# Mutations in a nanobody against a MoaF-like domain-containing protein

The target is a MoaF-like domain-containing protein, possibly one domain of it: MNAPLPGFAGRTYLFEVDNGASFRNSYSADGTRLRWEGLGESAGQYEDVPLHVAAVAPNVWFVSWTERSGITVSHVMDLNALTVKVFWTWEGETGRVGELHTGTLTPA

The starting nanobody, numbered sequentially and not by an antibody scheme: QWQLVESGGGLVQAGGSLRLSCTASGFTGRLYVMGWYRQTAGNEREWVALIYSNGYPNYADSVKGRFTISRDNAKNTVYLQMNSLKPEDTAVYYCTASHHPFPIRRGDLYWGQGTPVTVSS

All structures are computed, and every statement about binding rests on a prediction of the interface, not a measurement.

## L50Y + H99N

The calculation disfavors L50Y + H99N relative to the starting design, which remains the running best. In CDR2, tyrosine meets target Q45 just as leucine does, while in CDR3 asparagine loses a faint contact with target W90. These small differences do not clearly explain the result.

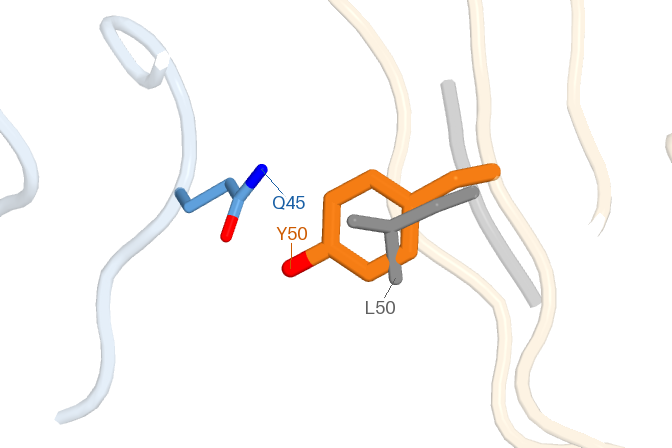
L50Y beside target Q45, with the old side chain in gray, the new one in orange and the target in blue. Here and below, any dashes link polar atoms that lie close in one sampled model; only those that persist from model to model count as bonds in the text.

## G29V + I104Y

G29V + I104Y is favored and becomes the running best. V29 in CDR1 gives up a marginal contact with target E93, and Y104 in CDR3 grazes target S42 as well as A21. The pose shifts, bringing binder L31 against target E93 and binder D61 against target Y46, while binder Y32 leaves target W90. This repositioning may matter more than either new side chain's own contacts.

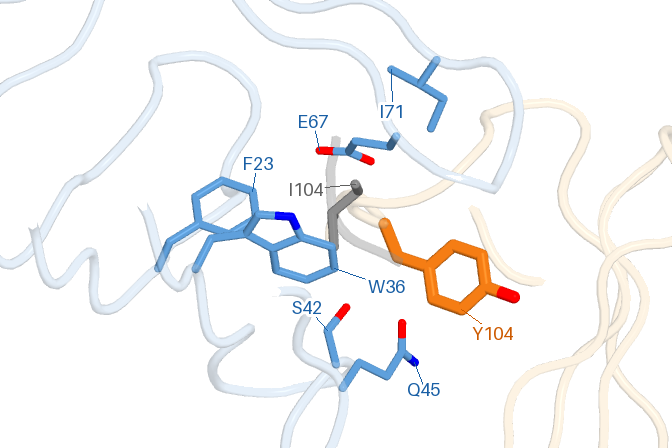
I104Y among target F23, W36, S42, Q45, E67 and I71.

## S53R + H100Y

The calculation favors S53R + H100Y, and both mutations are carried forward. In CDR2, serine only brushes target E91, whereas the longer arginine hydrogen-bonds to the backbone of E91 and G92. In CDR3, tyrosine takes over from histidine against target W90, perhaps offering a better aromatic surface. Either change could account for the gain.

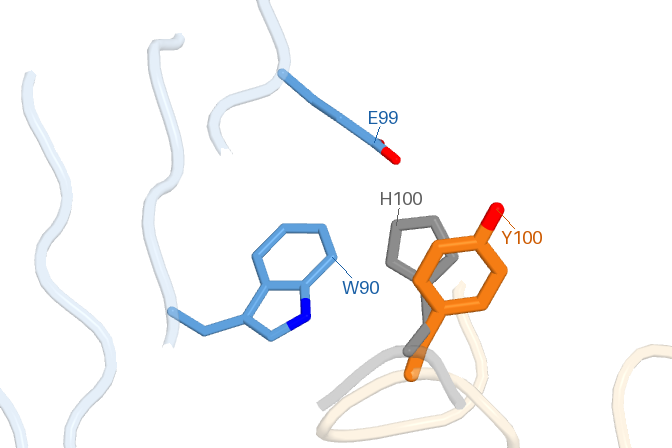
H100Y next to target W90 and E99.

## R53S + L109R

R53S + L109R is neither favored nor disfavored, so the running best stands. Serine forfeits the hydrogen bonds to target E91 and G92, while R109 in CDR3 forms a salt bridge with target E41. Binder F102 also trades target F23 and I71 for W90. The gains and losses may cancel.

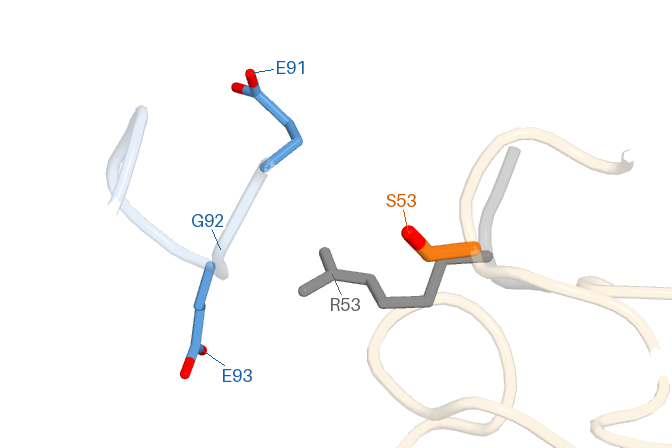
R53S beside target E91, G92 and E93.

## N54L + G107N

N54L + G107N is strongly disfavored. In the running best, N54 of CDR2 hydrogen-bonds to the backbone of target R68 and S69, which a leucine side chain cannot do. G107 in CDR3 has no stable contact but may help the loop bend. The mutant cannot be placed reliably on the target, so both explanations are tentative.

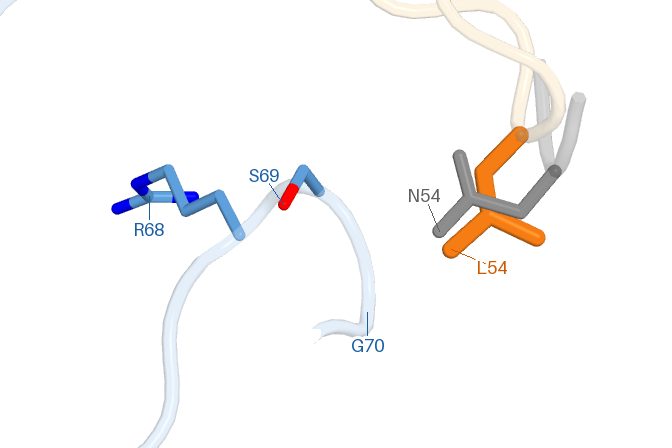
N54L near target R68, S69 and G70.

## Y104F + G107L

The calculation disfavors Y104F + G107L. Without the hydroxyl, residue 104 keeps target W88 but exchanges the polar N19 for A21. L107 finds no lasting partner, so it may restrict the loop while offering nothing in return.

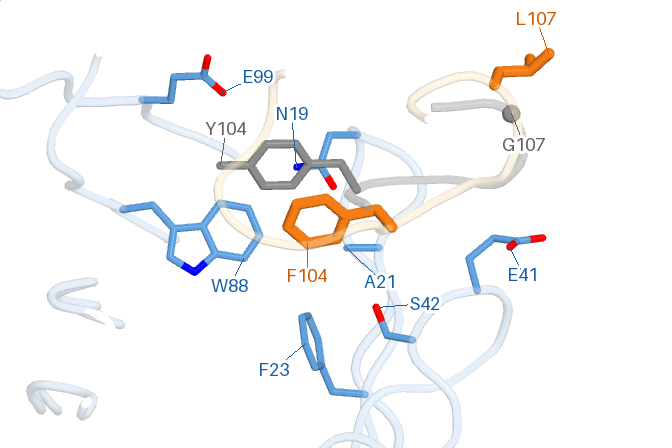
Y104F and G107L, with target residues including N19, A21 and W88.

## Y100H + G107K

Y100H + G107K is also disfavored. Histidine fails to hold the contact with target W90, and lysine makes no steady contact of its own. Binder F102 moves from target I71 and W88 toward Q45, suggesting that CDR3 sits less well on the hydrophobic surface.

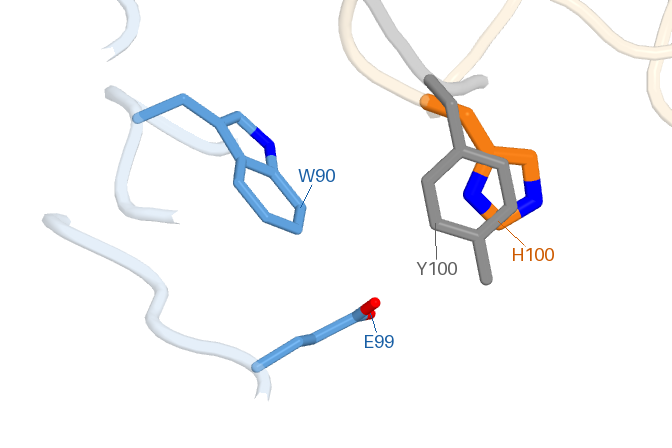
Y100H alongside target W90 and E99.

## P101I + P103S

Replacing both CDR3 prolines, P101I + P103S, is disfavored. Isoleucine retains target W90 but not I71, serine loses target E41, and binder Y104 parts from target N19. The rigid prolines probably help shape the loop as well as touching the target.

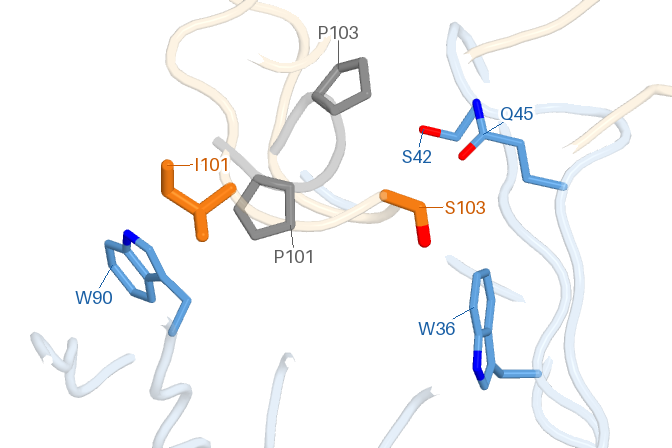
P101I and P103S near target W36, S42, Q45 and W90, with the old binder overlaid on the new pose.

## F102G + R106F

The calculation disfavors the CDR3 mutant F102G + R106F. Glycine removes a ring nestled among target F23, I71 and W88, leaving only a light touch on Q45. Residue 106 moves from target E41 to N19 and W88, and binder Y104 from target N19 to E67 and I71. These new contacts apparently do not make up for those lost.

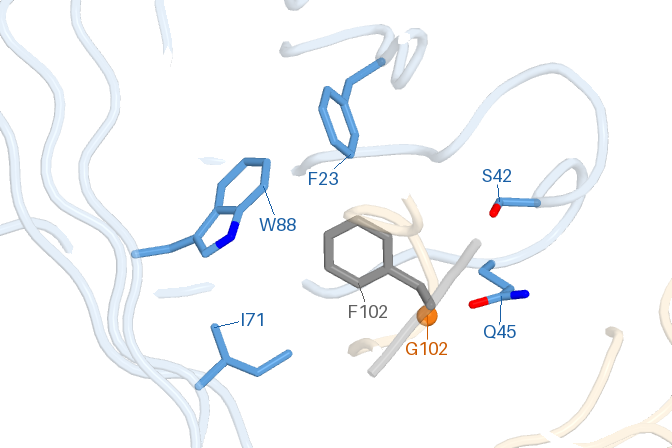
F102G among target F23, S42, Q45, I71 and W88.

## P101W + D108N

P101W + D108N is disfavored by a wide margin, and no dependable pose emerges. Tryptophan may be too bulky for the place proline occupies against target I71 and W90. D108 in CDR3 only skims target E41, although the loss of its charge could also contribute.

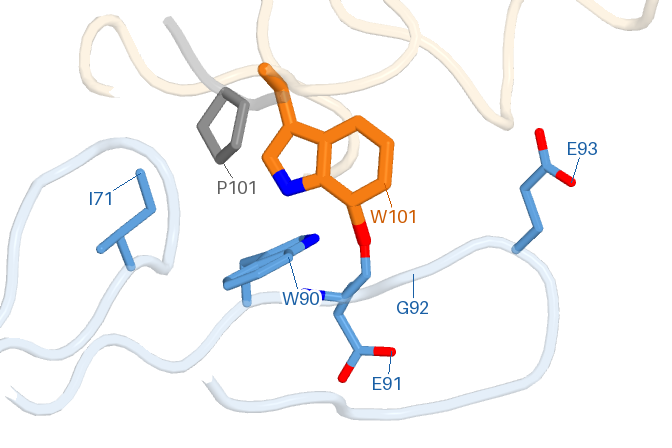
P101W with target I71 and W90 through E93.

## N58I + Y104R

N58I + Y104R comes out about level with the running best and is not kept. In CDR2, isoleucine rests against target Q45, replacing a slight contact with Y46. Arginine at 104 loses target N19 but still lies against W88, so a long side chain may partly stand in for the ring, or I58 may offset a loss.

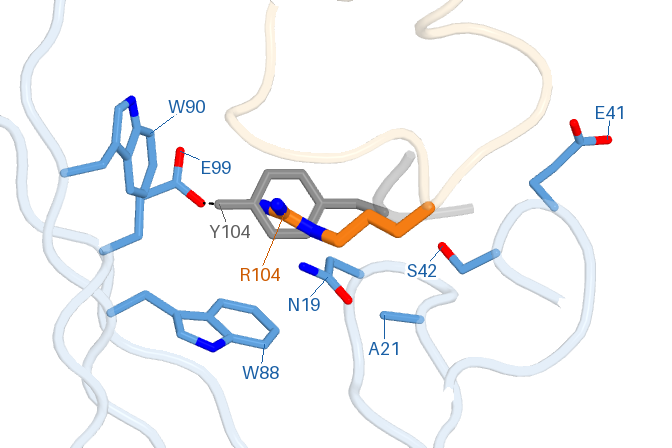
Y104R with target residues including N19, E41 and W88.

## R53S + R106L

The calculation disfavors R53S + R106L. The hydrogen bonds to target E91 and G92 disappear, leucine scarcely reaches target E41, and binder F102 loses target I71. Unlike the earlier R53S mutant, this one gains no salt bridge, which may explain the different outcome.

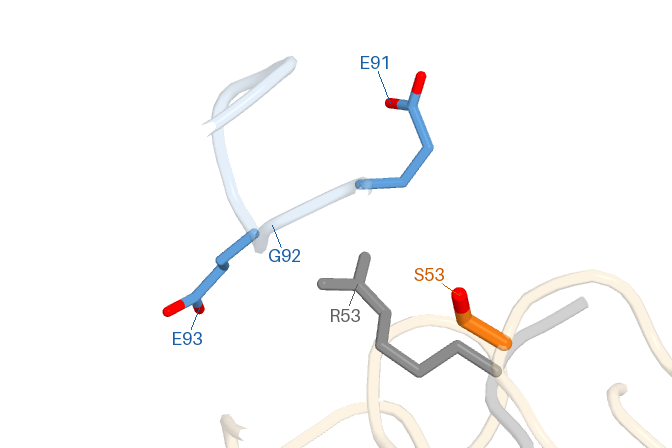
R53S facing target E91, G92 and E93.

## Y100H + Y104I

Restoring two starting residues with Y100H + Y104I is disfavored. Histidine still meets target W90 here, while residue 104 leaves target N19 and W88 and makes a backbone hydrogen bond with S42. The two tyrosines together appear to suit the target's tryptophans better.

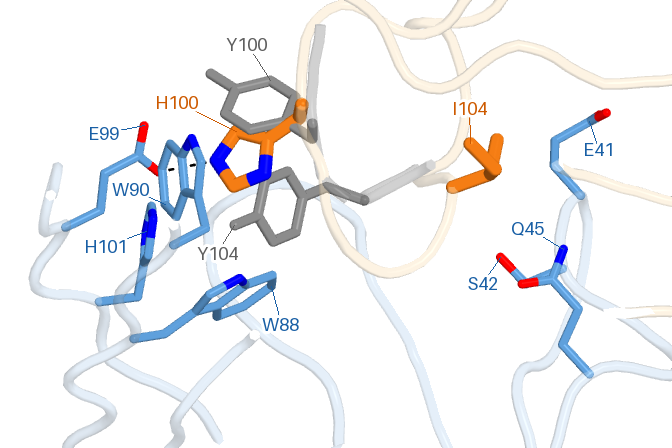
Y100H and Y104I near target S42, W88 and W90, with the old binder overlaid on the new pose.

## Y56Q + P101W

Y56Q + P101W is heavily disfavored. Glutamine in CDR2 preserves the contact with target R68, but W101 holds neither target I71 nor W90. The pose changes: binder L31 leaves target E93 and binder R53 leaves target G92, while binder Y52 and Y104 find new partners. A second large drop with P101W points to a poor fit for tryptophan, although neither mutant isolates it.

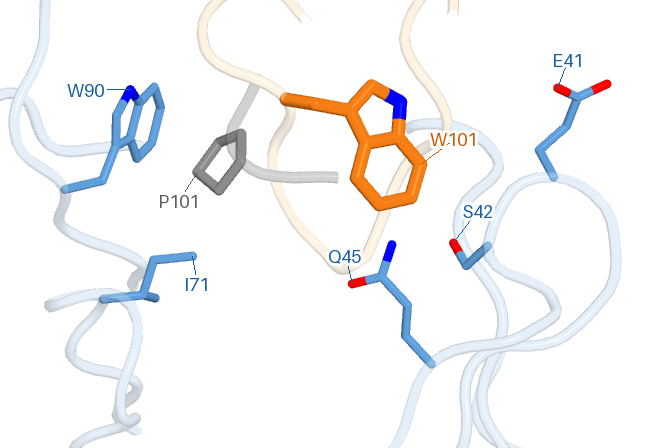
P101W with target E41, S42, Q45, I71 and W90.

## Y52W + F102N

The calculation strongly disfavors Y52W + F102N and yields no trustworthy pose. Polar asparagine is probably a poor substitute for phenylalanine against target F23, I71 and W88. In CDR2, tryptophan could also crowd the spot where Y52 meets target S69.

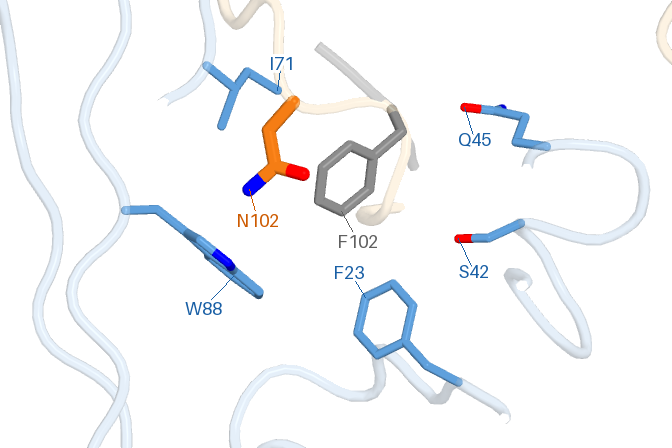
F102N near target F23, I71 and W88.

## R53H + L109N

R53H + L109N is disfavored. The shorter histidine keeps a hydrogen bond to the backbone of target E91 but misses G92, and asparagine loses a glancing contact with target E41. Binder Y56 gains target S69, apparently without compensating.

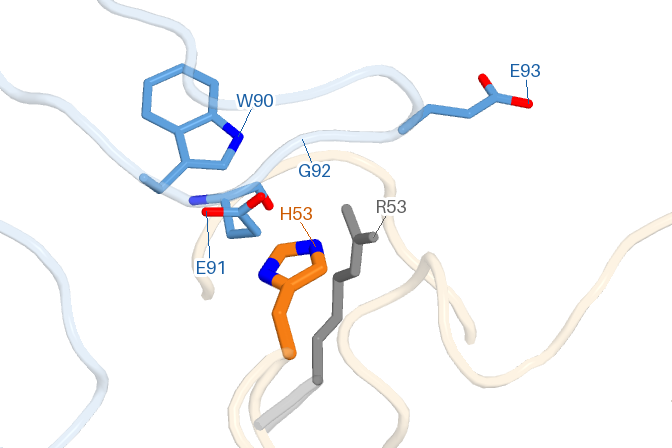
R53H beside target W90, E91, G92 and E93.

## P101I + L109R

The calculation disfavors P101I + L109R. Isoleucine keeps both target I71 and W90, and arginine again forms a salt bridge with target E41. However, binder R53, F102 and Y104 lose their packing against target G92, W88 and N19, respectively. This is consistent with proline positioning its neighbors in a way isoleucine does not.

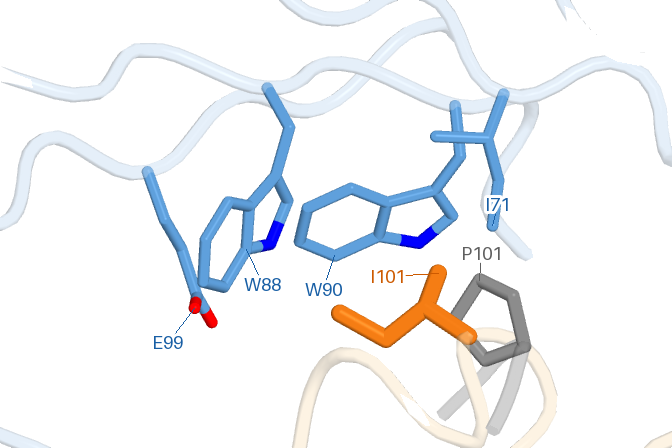
P101I among target I71, W88, W90 and E99.

## L31K + R106A

L31K + R106A leaves the prediction essentially unchanged and is not adopted. Lysine in CDR1 lies against target E93 as leucine does, with no salt bridge despite the opposite charges. Alanine retains only a trace of the contact with target E41, suggesting that R106 contributes little.

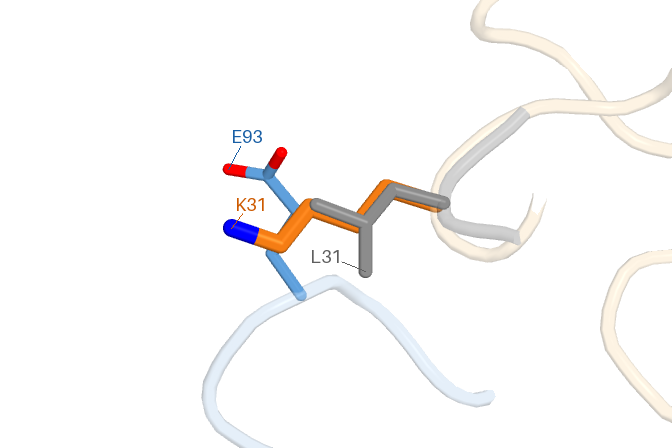
L31K next to target E93.

## Y100A + R105E

Y100A + R105E is disfavored by the calculation. Alanine is too small to cover target W90, and glutamate in CDR3 loses the hydrogen bond that arginine makes with the backbone of target N19. Binder R53 also lets go of target G92, and binder F102 of target I71, so the cost may be spread across the interface.

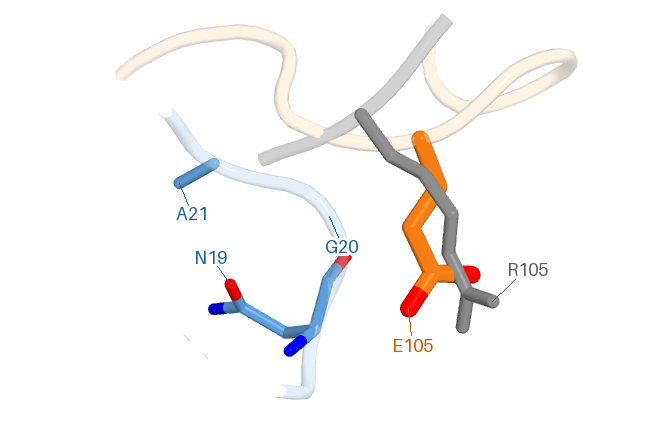
R105E beside target N19, G20 and A21.

## G29V + S53R + H100Y + I104Y

The best design overall carries G29V + S53R + H100Y + I104Y. The calculation strongly favors it over the start, with moderate confidence in its predicted interface.

Its sequence: QWQLVESGGGLVQAGGSLRLSCTASGFTVRLYVMGWYRQTAGNEREWVALIYRNGYPNYADSVKGRFTISRDNAKNTVYLQMNSLKPEDTAVYYCTASHYPFPYRRGDLYWGQGTPVTVSS

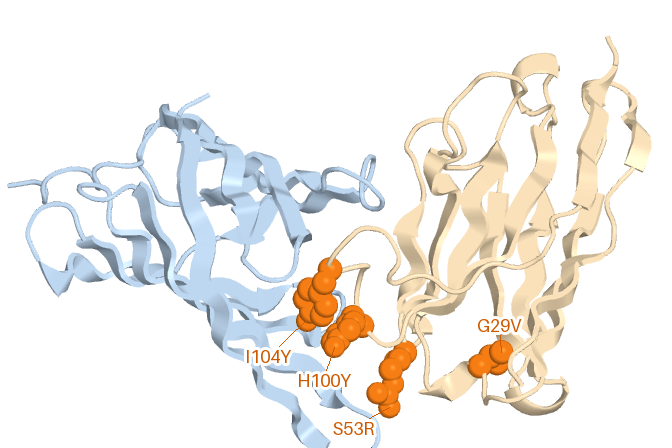
The whole complex, with the target in pale blue, the binder in pale orange and the side chains from G29V, S53R, H100Y and I104Y as orange spheres.

## What the target wants from a binder

The predictions favor a CDR3 that covers the target's hydrophobic residues with rings: Y100 against target W90, a compact P101 against I71 and W90, F102 among F23, I71 and W88, and Y104 against N19 and W88. Arginine at 104 is tolerated alongside N58I.

Around this core, they favor side chains that hydrogen-bond to the target's backbone: binder R53 to E91 and G92, N54 to R68 and S69, and R105 to N19. The binder's framework residues Y37, W47, D61 and K64 also contact the target but are untested.

Mutants that put tryptophan or isoleucine at binder position 101, remove the ring at 102, shrink Y100, make N54 hydrophobic or replace G107 are all disfavored. Adding positive charge near target E41 or E93 brings no net predicted gain in the combinations tried. Because every mutant pairs two changes, these single-position preferences remain inferences.